Substitutions in a minibinder against a bacterial GFA family protein

Target sequence: MVTTSCHCGAVRCELAAPPETLTQCNCSICRRIGGLWAYYRPEQVKLVSEPGATLAYVWGDRFLELHTCRTCGCTTHWEPVEKEGATKMGINARMMEPAVIAGLRVRHIDGADTWEELGWSVHG

Starting minibinder: GPPPAGDQSIFHYFMDEDLDPEDMEALRRIFRQAHERGLVGLEAMRWVEARLAEFRARKRRRRQ

In silico complex, binder last:
């Protein structure tokens, strides 16, 4: 089991397994928040927070909610706006302990323009 | 061409570790088609899911 936490501890996730790889997108929102994504099925994630602990930001095509801790400002995860039937959510791996993600391969995706895989790097 | 960056949060939902280059090209085409049809939100998601599933099924049959 792996955990994530925002800086202040108010928003935490318990994950069934560590990530195997990470994804970094260069689109407008991802580059601003520093998103470093690990993808999970919702049943693999236990969100641990009080009601109202996050601000949900919905934009553009209005499909996803980005969740940010209202206390410390960390962007912790995203979910689809419609939860029923959802098969994926995104965890910002920057909320994991450094040792969990050190040395993992990072897939770079051109979400800003071509939607192509640009290449891989190693998180260090 | 593809929709402008930043407006397509649905793109992140379909990123998957097992997408090969052919899958990615199909996904880009399918997103463009959804955009041209004016689909948004959940309607776009379901339409894209169906079209991608059809494509991947055809691909699996070719590789059997």

Every structure and every effect on binding described here comes from computation, not experiment.

In the starting design, our first reference, binder Ser9 hydrogen-bonds to the target's Asp61 and the backbone of Phe63 and Leu64, while binder Phe11 rests against target Ile109, Gly111 and Trp115. How does changing serine 9 to aspartate and phenylalanine 11 to lysine look for binding?

Prediction: Poor; binding deteriorates. The mutant cannot be placed on the target with confidence. Aspartate may be repelled by Asp61, and lysine may suit a nonpolar patch badly, but their effects cannot be separated.

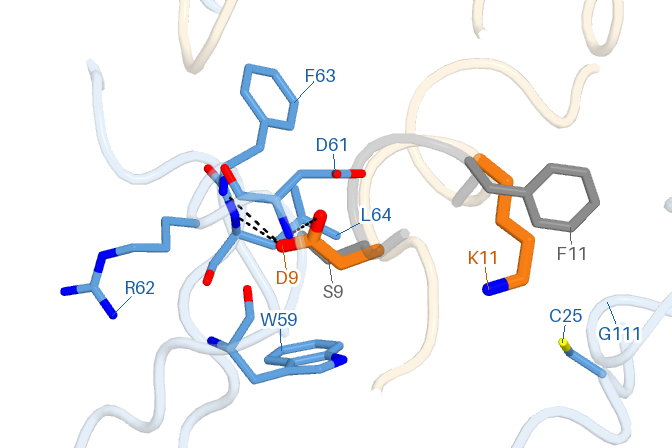
Serine 9 to aspartate and phenylalanine 11 to lysine, with old side chains gray, new ones orange and target residues, including Trp59, Asp61 and Gly111, blue. These views use one predicted model apiece and draw its polar contacts as dashes; the text counts only contacts that most of the models share.

Will phenylalanine 11 to tyrosine, at that same spot in the binder's first helix, let it engage the target more strongly?

Prediction: Yes, more strongly. Tyr11 keeps the old contacts and also reaches target Cys25, while binder Asp16 gains a salt bridge with target Lys88. A slightly longer aromatic side chain may fill the site better. This mutant becomes the reference.

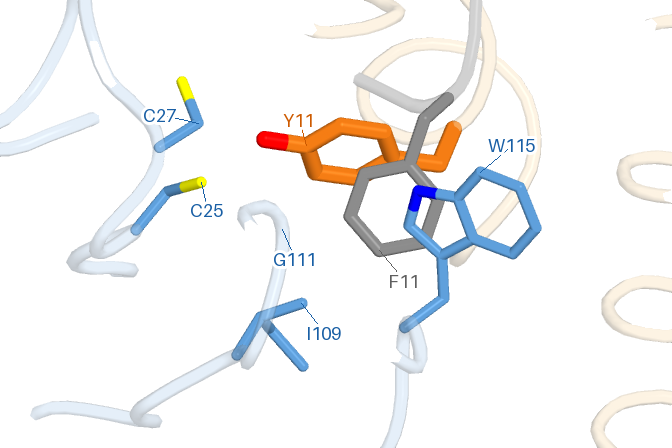
Phenylalanine 11 to tyrosine, with target Cys25, Ile109, Gly111 and Trp115.

Leu42, in the binder's third helix, leans on target Glu82. Does binding survive leucine 42 to tyrosine intact?

Prediction: No, it weakens, and the reference stands. Tyr42 still meets Glu82, but binder Tyr11 loses touch with target Cys25 and Gly111. The local contacts do not explain the decline.

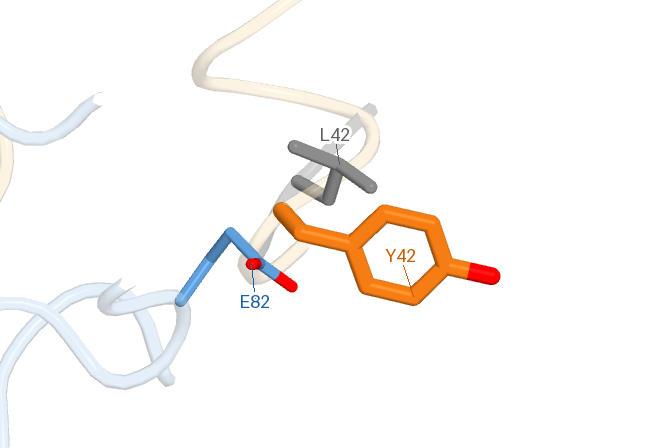
Leucine 42 to tyrosine, beside target Glu82.

Binder Phe14 only grazes target Phe63, while Phe31, in the binder's second helix, lies against target Trp115. Would a mutant with phenylalanine 14 to tyrosine and phenylalanine 31 to glutamate hurt the binder's grip?

Prediction: Yes, it would weaken binding greatly. Tyr14 remains marginal, and Glu31 still touches Trp115 but brings its negative charge close to target Asp61. Repulsion and the loss of an aromatic ring are plausible causes, though neither substitution is tested alone. Both are discarded.

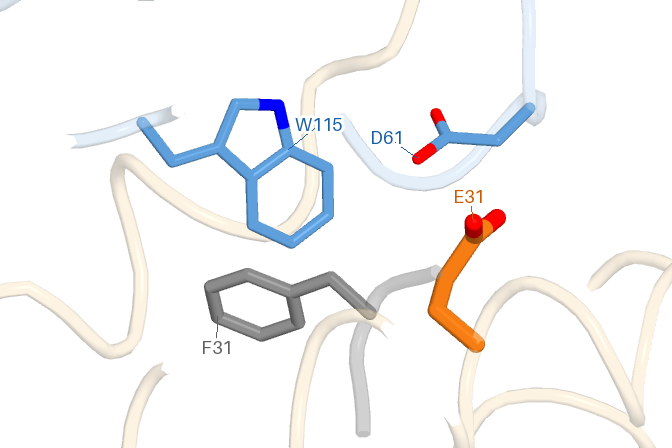
Phenylalanine 31 to glutamate, with target Asp61 and Trp115.

Asp7, in the binder's opening loop, makes only glancing contact with the target, including Trp59, Gly60 and Asp61. True or false: compared with the reference, aspartate 7 to tyrosine changes binding very little.

Prediction: False; binding improves. The binder shifts position, Tyr7 settles against target Trp115, and binder Pro3 gains contact with target Thr114 and Trp115. Covering the tryptophan with another ring probably helps, as may removing an acid near Asp61. This mutant is the new reference.

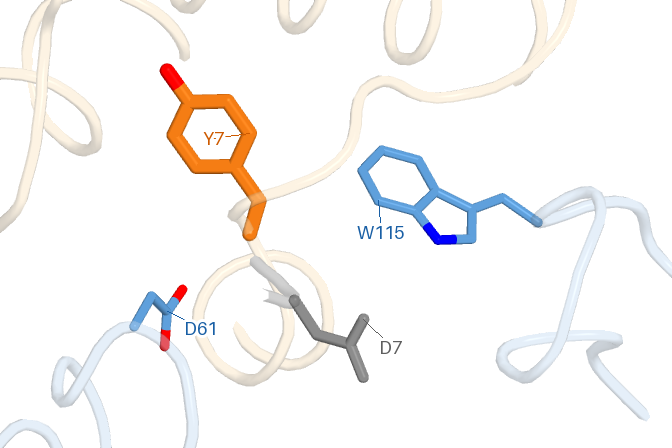
Aspartate 7 to tyrosine, with target Asp61 and Trp115 and the old binder laid onto the new pose.

Binder Tyr11 now touches target Cys25, Gly111 and Trp115 and hydrogen-bonds to the Gly111 backbone. Will the target be bound less tightly after reverting tyrosine 11 to phenylalanine?

Prediction: No, about as tightly. Phe11 gives up the hydrogen bond and trades Cys25 for Ile109. With Tyr7 present, the ring seems to matter more than the hydroxyl, so tyrosine's earlier advantage may depend on its surroundings. The reference keeps Tyr11.

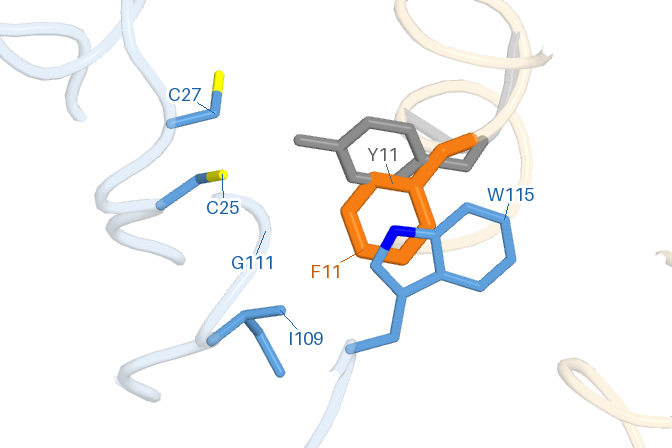
Tyrosine 11 to phenylalanine, with target Cys25, Ile109, Gly111 and Trp115.

Glu49, in the binder's third helix, just brushes target Thr87. How does glutamate 49 to tyrosine look for binding?

Prediction: Poor; binding deteriorates, and Glu49 stays. Tyr49 finds no lasting partner on the target, and binder Asp16 loses contact with target Tyr39. The ring appears to add nothing here, though why it does harm is unclear.

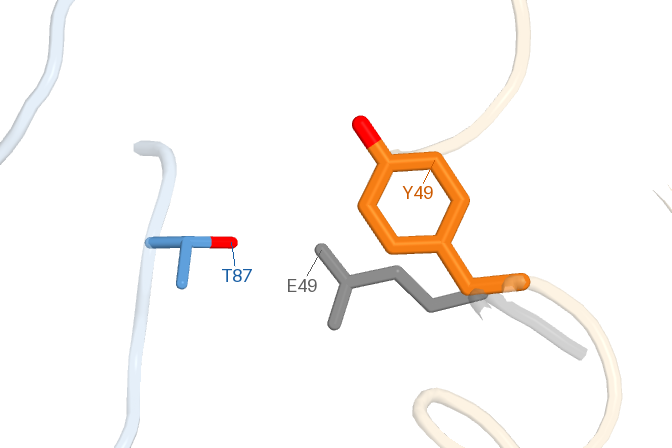
Glutamate 49 to tyrosine, near target Thr87.

Near Tyr11 and its Trp115 site, binder Tyr13 nestles against target Phe63, Trp78, Pro80 and Lys88 and hydrogen-bonds to Thr87. Will tyrosine 11 to glutamine together with tyrosine 13 to tryptophan let the binder engage the target more strongly?

Prediction: No, far less strongly. Gln11 retains only Trp115, and binder Tyr7 loses its contact with that residue. Trp13 keeps the same neighbors but no longer hydrogen-bonds to Thr87. Losing the ring at 11 or adding bulk at 13 could be responsible, and neither substitution is kept.

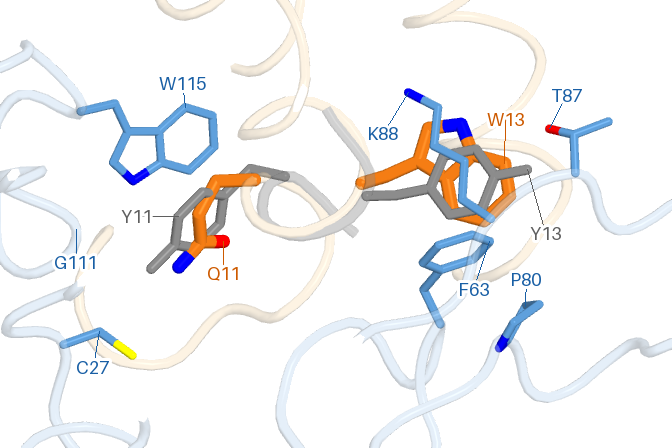
Tyrosine 11 to glutamine and tyrosine 13 to tryptophan, with target Phe63, Thr87, Lys88 and Trp115.

Binder Phe31 sits against target Trp115. Does binding survive phenylalanine 31 to leucine intact?

Prediction: No, it weakens sharply, so Phe31 stays. Leu31 still reaches Trp115, but binder Gln8 loses its hold on target Gly60 and Asp61. Being hydrophobic is apparently not enough: the broad, flat ring may be needed to cover the tryptophan and support the binder's opening loop.

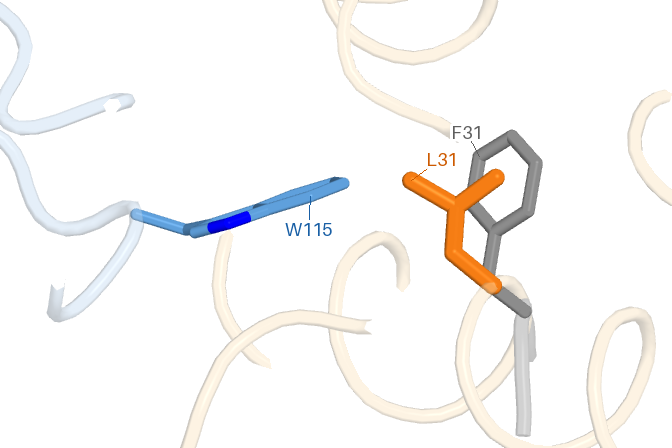
Phenylalanine 31 to leucine, beside target Trp115.

Binder Leu42 adjoins target Glu82. Would the leucine 42 to glutamine mutant hurt the binder's grip?

Prediction: No, binding should hold steady. Gln42 keeps the contact with Glu82, suggesting that this position need not be hydrophobic. The reference is unchanged.

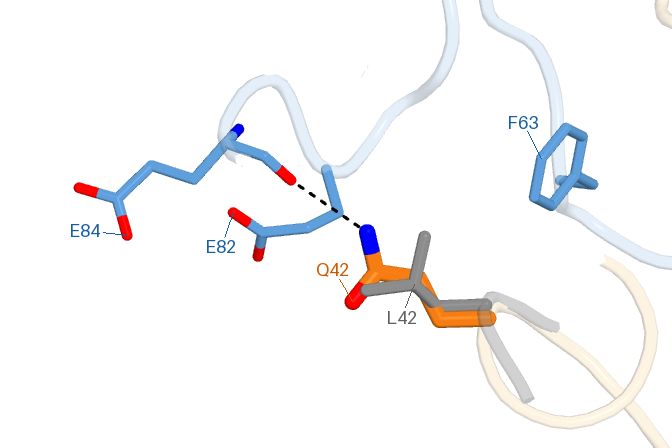
Leucine 42 to glutamine, with target Phe63, Glu82 and Glu84.

True or false: at that same binder position beside target Glu82, leucine 42 to phenylalanine changes binding very little.

Prediction: True, and Leu42 is retained. Phe42 reaches target Phe63 and Pro80 as well as Glu82, yet the extra contact brings no expected gain. Since this ring is tolerated, bulk alone is unlikely to explain the tyrosine result, which also came from an earlier reference.

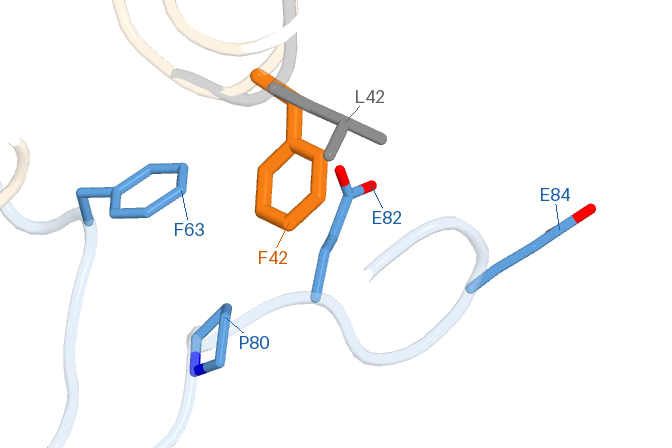
Leucine 42 to phenylalanine, with target Phe63, Pro80 and Glu82.

Ile10, in the binder's first helix, touches target Asp61 and Phe63 and hydrogen-bonds to Asp61 through its backbone. Will the target be bound less tightly after isoleucine 10 to leucine?

Prediction: No, about equally tightly. Leu10 no longer presses on Asp61 but preserves the backbone bond and the Phe63 contact, which are probably what count. The reference keeps Ile10.

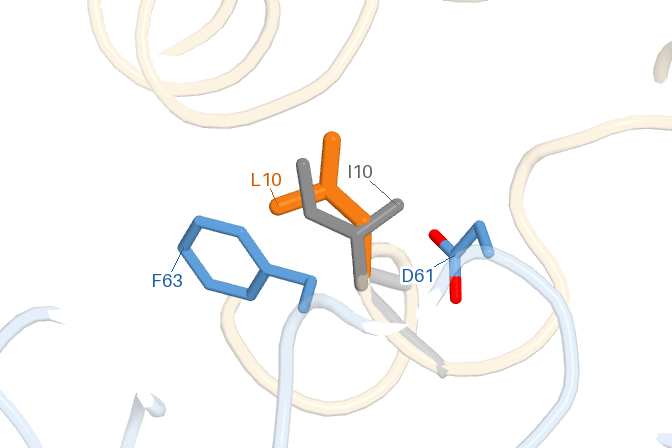
Isoleucine 10 to leucine, with target Asp61 and Phe63.

Glu17, in the loop after the binder's first helix, scarcely meets target Thr21 and Arg107. How does glutamate 17 to arginine look for binding?

Prediction: Very poor; binding deteriorates greatly, and the mutant is dropped. Arg17 forms a salt bridge with target Glu20, but binder Gln8 lets go of target Gly60 and Asp61. The original negative charge may suit the nearby Arg107 even without close contact.

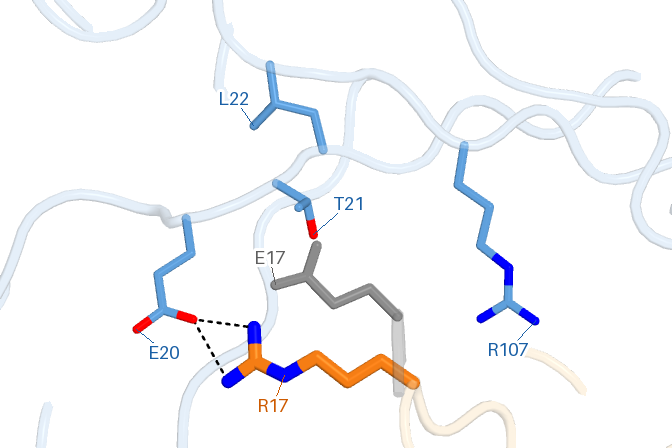
Glutamate 17 to arginine, with target Glu20, Thr21 and Arg107.

Arg28, in the binder's second helix, lies along target Trp115 and hydrogen-bonds to the backbone of Thr114. Will arginine 28 to tyrosine let the binder engage the target more strongly?

Prediction: No, much less strongly. Tyr28 touches Trp115 but lacks the hydrogen bond. Arginine's flexible reach and positive charge probably suit this loop, which carries the target's Asp113 and Glu116, better than a rigid ring does. Arg28 remains.

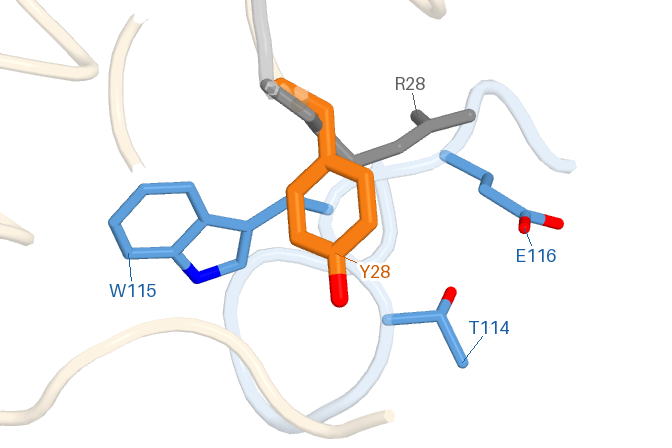
Arginine 28 to tyrosine, with target Thr114, Trp115 and Glu116.

Gly41, in the loop before the binder's third helix, sits at the fringe of target Phe63. Does binding survive glycine 41 to methionine intact?

Prediction: No, it weakens severely, and the reference stands. Met41 gains contact with target Arg62, while binder Asp16 loses target Tyr39. The turn may need glycine's small size or backbone freedom, though the contacts do not settle this.

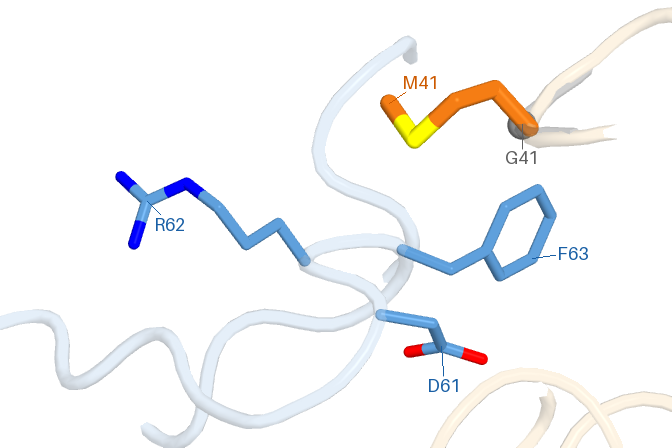
Glycine 41 to methionine, with target Asp61, Arg62 and Phe63.

Binder Glu17 has only that faint contact with target Thr21 and Arg107. Would the glutamate 17 to leucine mutant hurt the binder's grip?

Prediction: Yes, it would weaken binding greatly, so Glu17 is kept. Leu17 has no stable target contact, and binder Gln8 again leaves target Gly60 and Asp61. With a neutral and a positive replacement both faring badly, losing the glutamate is the likely common cause.

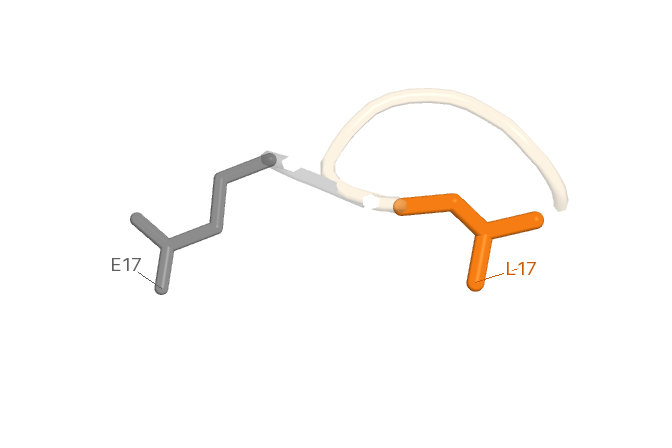
Glutamate 17 to leucine, with the old binder laid onto the new pose and no target residue close enough to draw.

Binder Tyr13 lies among target Phe63, Trp78, Pro80 and Lys88 and hydrogen-bonds to Thr87, while Met45, in the binder's third helix, touches target Phe63. True or false: tyrosine 13 to methionine together with methionine 45 to tyrosine changes binding very little.

Prediction: False; binding improves. Met13 keeps the packing and a backbone hydrogen bond to Lys88, while Tyr45 rests on Phe63 and takes over hydrogen bonding to Thr87. Binder Glu17 also gains a salt bridge with target Lys88. The substitutions seem complementary, but neither can be credited alone. Both enter the reference.

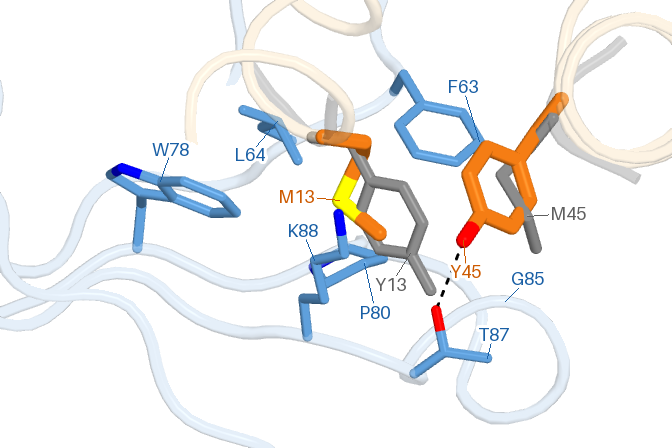
Tyrosine 13 to methionine and methionine 45 to tyrosine, with target Phe63, Trp78, Pro80, Thr87 and Lys88.

That mutant is the best design overall, predicted with a confident interface to bind far better than the start. It carries aspartate 7 to tyrosine, phenylalanine 11 to tyrosine, tyrosine 13 to methionine and methionine 45 to tyrosine.

Final sequence: GPPPAGYQSIYHMFMDEDLDPEDMEALRRIFRQAHERGLVGLEAYRWVEARLAEFRARKRRRRQ

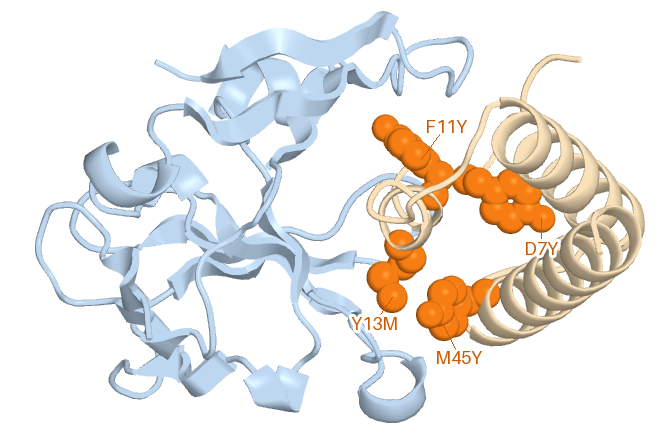
The whole final complex, with the target pale blue, the binder pale orange and side chains that differ from the start as orange spheres.

What does this target want from a binder? The predictions favor aromatic rings around its Trp115: tyrosine at binder position 7, tyrosine or phenylalanine at 11 and phenylalanine at 31, with arginine at 28 beside the same loop. At the target's Asp61 loop, the favored designs keep hydrogen bonds from binder Gln8, Ser9 and the backbone of position 10, where isoleucine or leucine serves. The target's Phe63, Trp78 and Pro80 suit hydrophobic packing with a hydrogen bond to Thr87, best supplied here by binder Met13 and Tyr45 together. Binder Asp16 and Glu17 provide negative charge for target Lys88.

The predictions argue against placing acids near target Asp61, giving up the rings at binder positions 11 and 31, replacing Glu17 or Gly41, and putting tyrosine at 28, 42 or 49. Position 42 otherwise accepts leucine, glutamine or phenylalanine with little predicted difference.